Mutating a nanobody against human HMCES

The target was the abasic site processing protein HMCES: CGRTSCHLPRDVLTRACAYQDRRGQQRLPEWRDPDKYCPSYNKSPQSNSPVLLSRLHFEKDADSSERIIAPMRWGLVPSWFKESDPSKLQFNTTNCRSDTVMEKRSFKVPLGKGRRCVVLADGFYEWQRCQGTNQRQPYFIYFPQIKTEKSGSIGAADSPENWEKVWDNWRLLTMAGIFDCWEPPEGGDVLYSYTIITVDSCKGLSDIHHRMPAILDGEEAVSKWLDFGEVSTQEALKLIHPTENITFHAVSSVVNNSRNNTPECLAPV

The starting nanobody, numbered sequentially along its chain, was: EVQLVESGGRLVRTGGSLRLSCAASGRTFSTYAMGWFRQAPGKEREVVAAISWEGGITWHADFVKGRFTISRDNAKNTVYLQMNSLKPEDTAVYYCAARSYTFYDSPKEYDYWGQGTQVTVSS

The two are predicted to dock like this:
């Protein structure tokens, strides 16, 4: 998983993240650094994307079930990194394999500090290698969506013309992540950065790609992954598995160039 | 917190029409997406229709498409289900349910529920 879409306006994204705290109170996540949110249909490593994390990471004695939403850099920079430029990291931290997470210092250490986050996206892209050619077919992969309709439309159907309404009620993809906090040696702001945990692909995706992000399907999974105050690392890791509750469609090669940021990137072909 | 009370369920003939109402009380009705669900005896609760918090978008299950219409009036803190061309298989207890902002087709996604109102459609 090395490309995502996260394009919703901040207010739409925030409402899509409404949740209940442990006391049953309806809440929206509170933003940290909202001006760093850069919506795009075509997000790549080193870019910022919004993640959810527990309020307890920022406020002593906070309710660990309350959520913060913050943009973080994709590509975890370990707290022990000594160079001044994160791009000089000699190993890839875009993803973290679930089967080795407890063996890699870059991931084990922040995980042991409870630095779990939920990475938000409209969905992600994968490229299917076509046998017999060097061509790759990109797919956009996302949670199944309810096909919405304009209120009061007589005979409203699941037609292509009504797909523009789908974003007003979009179910965001929620991926399990680990984050870390790096203090640049030359000073300056602390860098928050994340990795996406990966698992073997479910059967439905195996013809497209052999790995998939660890998807947290539903509020119970999301709450447990985030709540490092009440859910141990051992219990949280039980949430990390493939899911079949996923759908996809082929997209044009416009998405191949990470500089292309248009709805065509995820449009069905 | 929101409290939901359904009304309007009664006995009607096949082909008839009925309007269900769901009155909401408590905090800010206009922040909730609303759904109508139904449950026939021995069956699981199923989504019938849903409407967004502002009322601009809706969804209707295929088995009621063209016959039922969900709507809401945020000034009156009420959501409605207009049921036309009723069939005996529409006989069920109908529930309204709420969750913040967006709607889903699964009952588990909804946080607040009414007590239900019985609709019976006779041959």
């Amino acid at each position: 998983c090395g490309r995502t879409s996260c394009h919703l306006p901040r207010d739409v994204l925030t409402r899509a993240c409404a949740y209940q705290d442990r006391r049953g109170q309806q809440r929206l996540p509170e933003w940290r650094d909202p001006d760093k949110y850069c919506p795009s249909y075509n997000k790549s490593p080193q870019s910022n994307s919004p993640v959810l994390l527990s309020r307890l990471h920022f406020e002593k004695d906070a309710d660990s079930s309350e959520r913060i939403i913050a943009p973080m850099r994709w590509g975890l920079v370990p707290s022990w990194f000594k160079e001044s430029d994160p791009s000089k990291l000699q190993f890839n931290t875009t993803n973290c394999r679930s089967d080795t997470v407890m063996e890699k210092r870059s991931f084990k250490v922040p995980l042991g500090k409870g630095r779990r986050c939920v990475v938000l996206a409209d969905g992600f892209y994968e490229w299917q290698r076509c046998q017999g050619t060097n061509q790759r077919q990109p797919y956009f992969i996302y949670f199944p969506q309810i096909k919405t309709e304009k209120s009061g439309s007589i005979g409203a159907a699941d037609s292509p013309e009504n797909w523009e309404k789908v974003w007003d009620n979009w179910r965001l993809l929620t991926m399990a992540g680990i984050f870390d906090c790096w203090e640049p040696p030359e000073g300056g702001d602390v860098l928050y950065s994340y990795t996406i945990i990966t698992v073997d692909s479910c059967k439905g995706l195996s013809d497209i790609h052999h790995r998939m992000p660890a998807i947290l399907d539903g509020e119970e999974a999301v709450s447990k992954w985030l709540d490092f105050g009440e859910v141990s690392t051992q219990e949280a890791l039980k949430l990390i598995h493939p899911t079949e509750n996923i759908t996809f469609h082929a997209v044009s090669s416009v998405v191949n160039n990470s500089r292309n940021n248009t709805p065509e990137c995820l449009a069905p072909v | 917190e929101v409290q939901l009370v359904e009304s309007g369920g009664r006995l009607v003939r096949t082909g008839g029409s009925l309007r269900l109402s769901c009155a909401a009380s408590g905090r800010t009705f206009s922040t909730y997406a609303m759904g109508w669900f139904r449950q026939a005896p021995g069956k699981e609760r199923e989504v019938v229709a849903a409407i967004s918090w502002e009322g601009g978008i809706t969804w209707h299950a295929d088995f009621v498409k063209g016959r039922f219409t969900i709507s809401r009036d945020n000034a009156k803190n009420t959501v409605y289900l207009q049921m036309n061309s009723l069939k005996p298989e529409d006989t069920a207890v109908y529930y309204c349910a709420a969750r913040s902002y967006t709607f889903y087709d699964s009952p588990k996604e909804y946080d607040y529920w009414g007590q239900g109102t019985q609709v019976t459609v006779s041959s």

Every structure here was modelled, so each effect on binding is a prediction rather than a measurement.

1. The first round changed the binder's Gly56 to Thr, Tyr101 to Glu, Thr102 to Arg and Phe103 to Asp. On the target, the glycine had hydrogen-bonded to Ser151, the tyrosine had touched Arg15, Ala18 and Leu28, the threonine Asn169, and the phenylalanine Ile146, Thr148 and Asn169. The variant behaved in the model as a severely compromised binder and was dropped. It could not be placed reliably, perhaps because charges had replaced two aromatic rings.

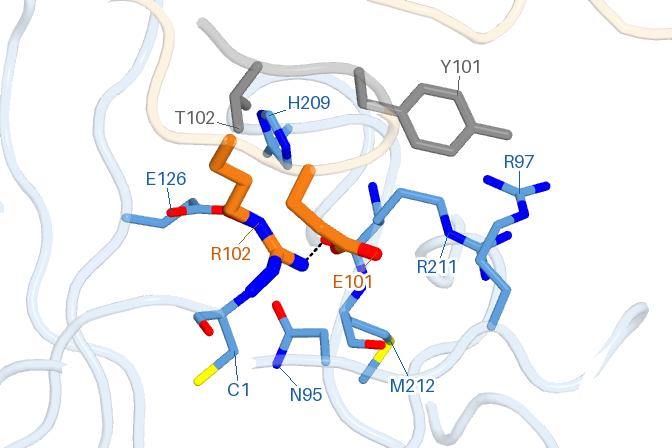
Thr102 to Arg and Tyr101 to Glu near target Asn95, Arg97 and His209, with the old binder overlaid on the new pose (old side chains gray, new ones orange, target residues blue). In every panel, a dashed line is a polar contact in that particular model; the description keeps to bonds found in a majority of the models.

2. Next came Glu54 to Ser and Ile57 to Leu in CDR2, with Phe103 to Leu in CDR3. Glu54 had no stable partner, while Ile57 had rested against target Thr148, Lys165, Asp168 and Asn169. Engineered into the running best, the mutations loosened predicted binding and were discarded. Leu57 kept only target Thr148 and Asn169, and Leu103 stopped packing against Asn169, suggesting a poorer fit.

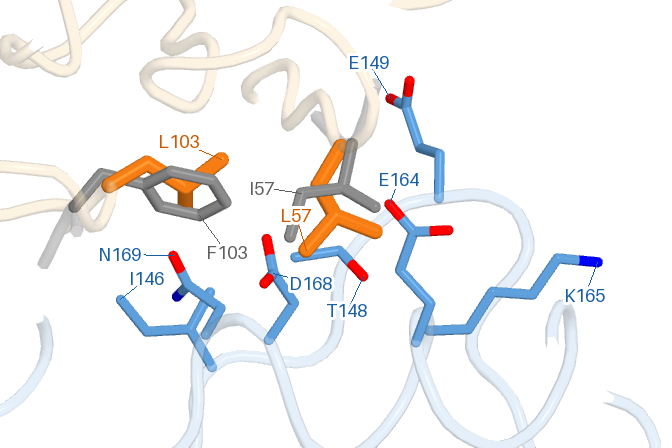
Ile57 to Leu and Phe103 to Leu, with target Ile146, Thr148 and Asn169.

3. This round changed Thr58 to Lys, Trp59 to Thr and Phe103 to Tyr. The threonine had hydrogen-bonded to target Glu149, and both aromatics had leaned on target Ile146. Computationally, this binder compared very unfavorably with the running best and was rejected. No dependable pose emerged, so the damage could not be traced to a particular contact.

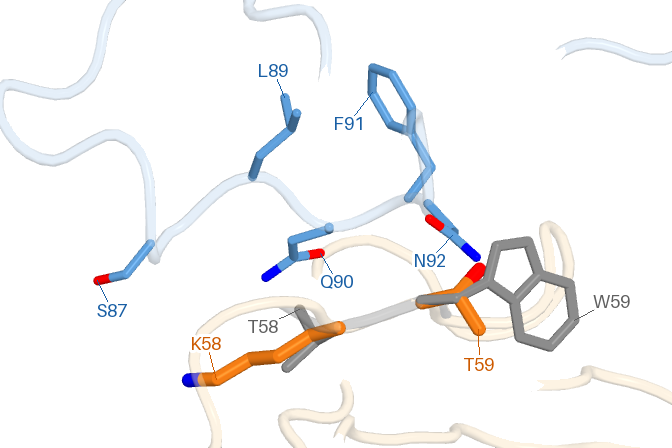
Thr58 to Lys and Trp59 to Thr near target Leu89, Gln90 and Phe91, with the old binder overlaid on the new pose.

4. Glu54 to Ser and Phe103 to Leu returned with Asp111 to Gln. The aspartate had touched target Gln20 and hydrogen-bonded to Gln26. When this trio was evaluated, the result was a looser predicted binder than the running best, which stayed. Gln111 preserved both contacts, but Leu103 packed only against target Ile146, and binder Gly55 and Gly56 lost their bonds to target Ser151. Those losses probably mattered.

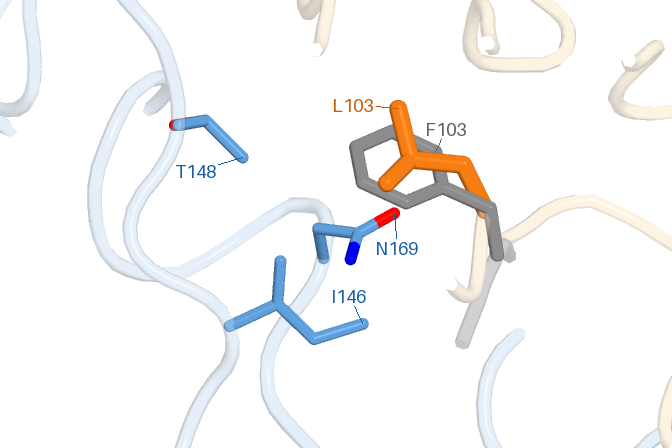
Phe103 to Leu, with target Ile146, Thr148 and Asn169.

5. Glu54 to Ser and Phe103 to Leu were then joined by Ser100 to Ala, at a serine that had hydrogen-bonded to target Gln26. This set versus the running best: predicted weaker, and not kept. Ala100 only grazed target Ala18 and Gln26, Leu103 again packed less, and the bonds to target Ser151 from both glycines went. Leucine looked suspect, but it had never been separated from Ser54.

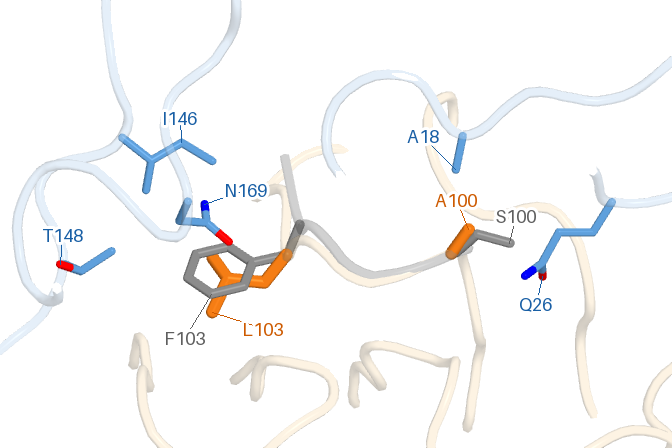
Phe103 to Leu and Ser100 to Ala, with target Ala18, Gln26 and Ile146.

6. This round combined Arg27 to Phe, Glu54 to Arg, Thr102 to Gln and Asp111 to Asn. The first two sites had no lasting contacts; the threonine had touched target Asn169, and the aspartate Gln20 and Gln26. The prediction: a better binder, and all four were carried forward. The longer Gln102 reached target Ala16 and hydrogen-bonded to the backbone of Trp170, while Asn111 bonded to both target glutamines. Phe27 and Arg54 found no steady partner. The new hydrogen bonds plausibly helped, though no mutation could be credited individually.

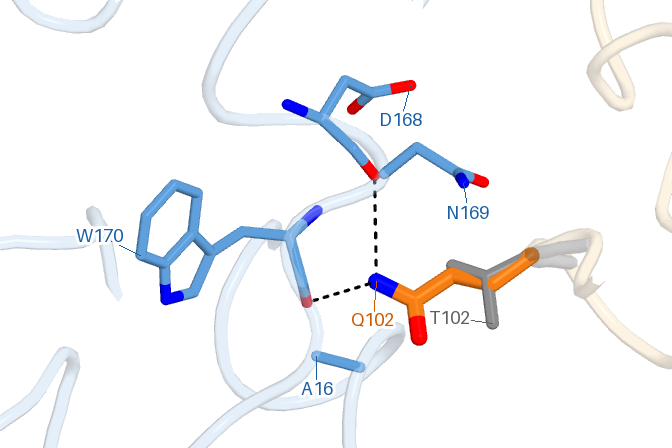
Thr102 to Gln, with target Ala16, Asn169 and Trp170.

7. Trp59 to His was tried alone. The tryptophan had lain against target Ile146 and hydrogen-bonded to the backbone of Lys147. The variant behaved as an improved binder in the model and became the running best. His59 kept both contacts and added a bond from its backbone to target Glu149, while binder Gly55 and Gly56 regained target Ser151. The smaller ring may have let CDR2 settle against this target loop.

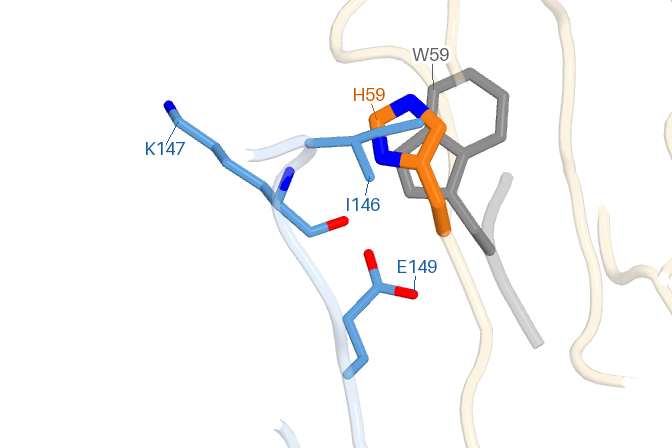
Trp59 to His, with target Ile146, Lys147 and Glu149.

8. Next were Arg54 to His, His59 to Trp and Ser100 to Pro. On the target, the arginine had by now reached Glu164, the histidine had held Ile146, Lys147 and Glu149, and the serine Gln26. Built into the running best, these mutations weakened computed binding and were set aside. The pose shifted: His54 bonded to target Asp168 and Pro100 met target Ala18 and Gln26, but the glycine bonds to target Ser151 disappeared. That was consistent with tryptophan seating CDR2 less well.

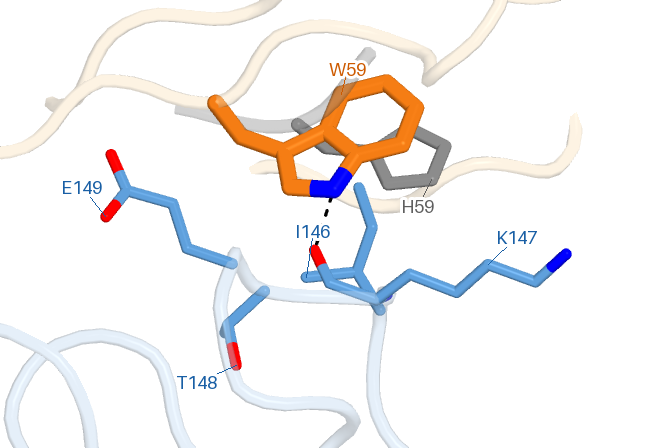
His59 to Trp, with target Ile146, Lys147 and Glu149.

9. Arg54 to His was then combined with His59 to Tyr and Phe103 to Ile, the latter two at sites touching target Ile146. Computationally, this binder bound comparably to the running best and did not replace it. Tyr59 lost the histidine's hydrogen bonds, while Ile103 kept target Thr148 and its backbone bond to Asn169. New contacts, including His54 with target Asp168, may have compensated. In this company, a nonaromatic hydrophobe was tolerated at 103.

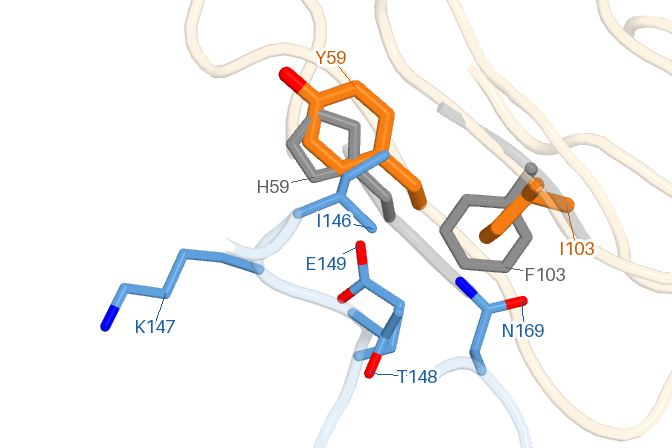
Phe103 to Ile and His59 to Tyr, with target Ile146, Thr148 and Asn169.

10. Ser106 to Arg altered a CDR3 residue with no regular target contact. Evaluated alone, it gave a slightly tighter predicted binder than the running best and was adopted. Arg106 formed a salt bridge with target Asp217 but also approached target Arg171. Repulsion between those positive charges may have limited the gain.

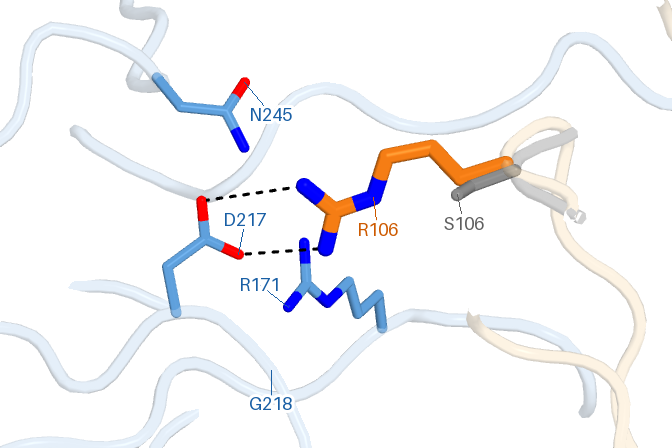
Ser106 to Arg, with target Arg171 and Asp217.

11. This round changed Thr28 to Asp, Arg54 to His and Arg106 to Ser. Thr28 had no steady partner, Arg54 had contacted target Asn162 and Glu164, and Arg106 had paired with target Asp217. These mutations versus the running best: weaker in the model, and discarded. His54 bonded to target Asp168, but Asp28 and Ser106 held nothing steadily. Losing the salt bridge and the bonds from binder Ser52, Trp53 and Gly56 to target Glu164 was the likely cost.

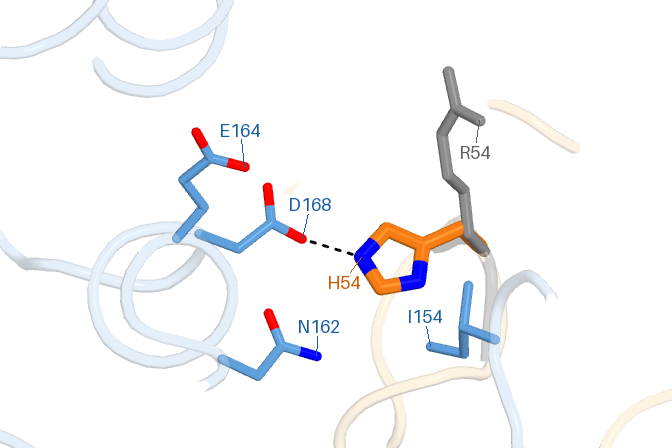
Arg54 to His, with target Asn162, Glu164 and Asp168.

12. His59 to Tyr was now tested by itself, replacing the ring that touched target Ile146 and bonded to the Lys147 backbone. The computed verdict: a worse binder, so histidine stayed. Tyr59 still lay against target Ile146 but made no hydrogen bond, suggesting that the position benefited from a well-placed ring nitrogen as well as packing.

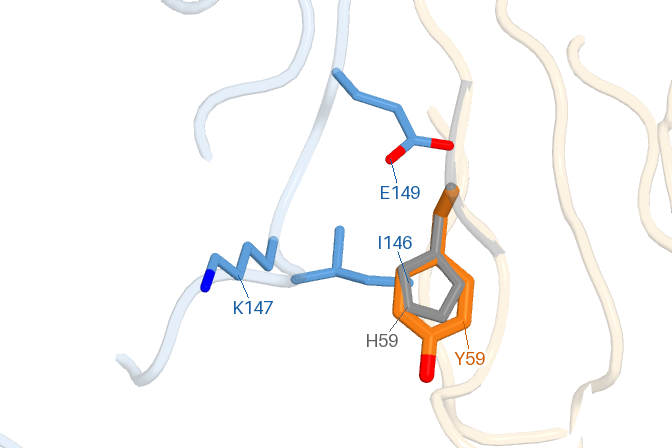
His59 to Tyr, with target Ile146, Lys147 and Glu149.

13. Gly56 to His was paired with Phe103 to His. The glycine's backbone had bonded to target Ser151 and Glu164, and the phenylalanine had nestled among target Ile146, Thr148 and Asn169. The variant behaved as a greatly impaired binder in the prediction and was dropped. Its placement was uncertain, leaving crowding at 56 and polarity at 103 as possible causes.

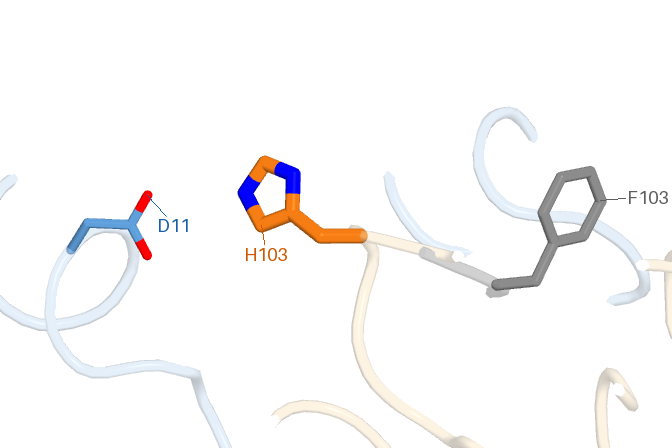
Phe103 to His near target Asp11, with the old binder overlaid on the new pose.

14. Then came Ser100 to Pro and Lys108 to Thr. The serine had hydrogen-bonded to target Gln26, and the lysine had no lasting contact. Engineered into the running best, the pair roughly preserved predicted binding but was not adopted. Pro100 rested against target Ala18 and Gln26, and binder Tyr32 gained a bond to that glutamine as binder Asn111 lost one. The exchanges apparently balanced.

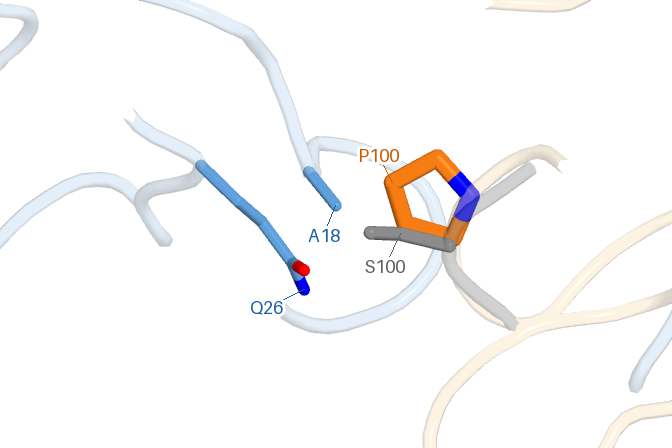
Ser100 to Pro, with target Ala18 and Gln26.

15. His59 to Tyr was combined with Asp105 to Glu, both at residues that had touched target Ile146. Computationally, the binder carrying them bound about as well as the running best, which remained in place. Tyr59 again lacked the bond to target Lys147, and Glu105 only brushed target Ile146. Binder Glu109 formed a salt bridge with target Arg171, but it had also done so with Tyr59 alone, so the contacts did not clearly explain the tie.

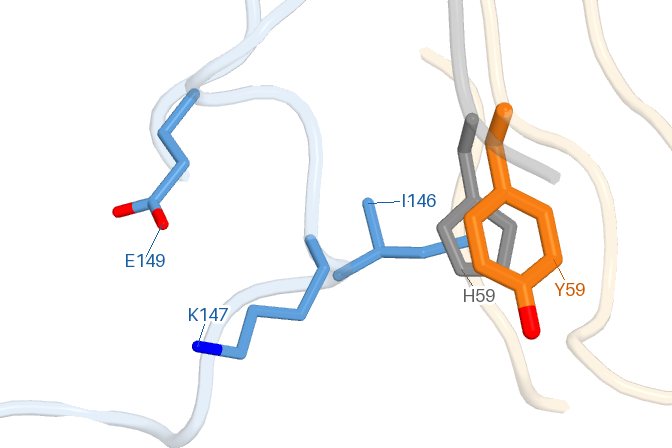
His59 to Tyr, beside target Ile146, Lys147 and Glu149.

16. Asp105 to Glu, on its own, lengthened an acidic side chain lying against target Ile146. On evaluation, it gave a slightly tighter modelled binder than the running best and was kept. Glu105 touched the same residue, and binder Glu109 came near the like-charged target Asp217. Neither observation accounted for the small gain.

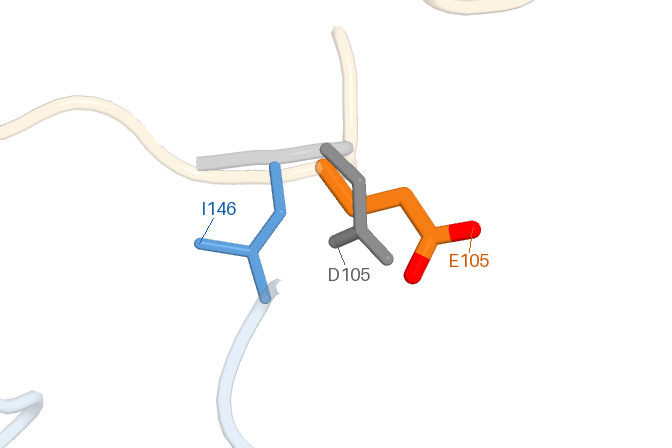
Asp105 to Glu, with target Ile146.

17. This round changed His59 to Tyr, Gln102 to Leu and Phe103 to Asn. The glutamine had bonded to the backbone of target Asp168 and Trp170, while the other two had shared target Ile146. The trio versus the running best: predicted far weaker, and rejected. No trustworthy pose was found. Removing hydrogen-bonding groups at 59 and 102 while making 103 polar may have undone the interface.

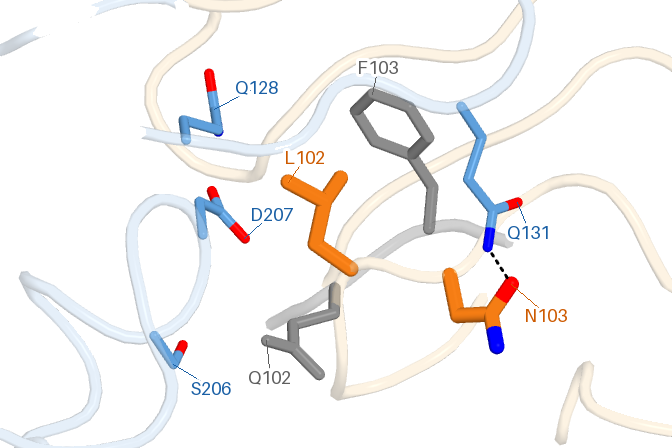
Gln102 to Leu and Phe103 to Asn near target Gln128, Gln131 and Asp207, with the old binder overlaid on the new pose.

The best design overall came from round 16: EVQLVESGGRLVRTGGSLRLSCAASGFTFSTYAMGWFRQAPGKEREVVAAISWRGGITHHADFVKGRFTISRDNAKNTVYLQMNSLKPEDTAVYYCAARSYQFYERPKEYNYWGQGTQVTVSS

It carried Arg27 to Phe, Glu54 to Arg, Trp59 to His, Thr102 to Gln, Asp105 to Glu, Ser106 to Arg and Asp111 to Asn. Its interface was modelled with confidence, and it was predicted to bind far better than the start.

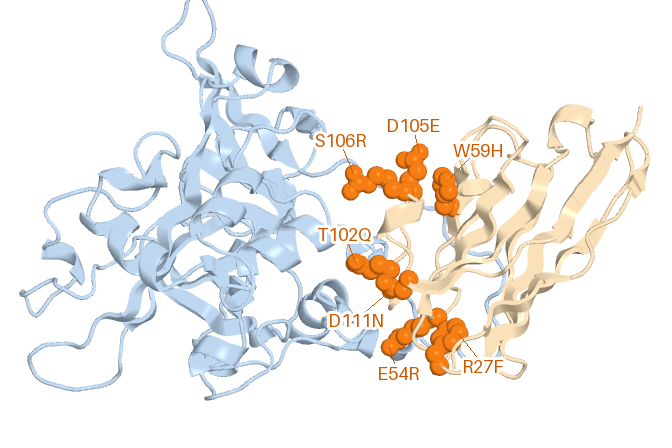
The final complex, with HMCES pale blue, the binder pale orange and side chains that differ from the start as orange spheres.

The predictions favored a binder that laid CDR2 along the target loop from Ile146 to Ser151. Histidine suited position 59 better than tryptophan or tyrosine, probably by combining compactness with a bond to target Lys147. Binder Gly55, Gly56, Ile57 and Thr58, with framework His60, held the same loop, while Ser52, Trp53 and Arg54 gathered around target Glu164.

In CDR3, they favored a hydrophobic residue at 103, with phenylalanine covering target Ile146, Thr148 and Asn169 most fully, and the best design retained Tyr101 against target Arg15 and Leu28. The amides Gln102 and Asn111 supplied hydrogen bonds to the target's backbone and to its Gln20 and Gln26, respectively, although they improved the design only as part of a group. Arg106, facing target Asp217, and Glu105 each added a little, and position 100 could accommodate proline. The changes to avoid were more polar or charged residues at 103 and larger residues at 56: these appeared only alongside other mutations, but every design carrying one was predicted to bind far worse.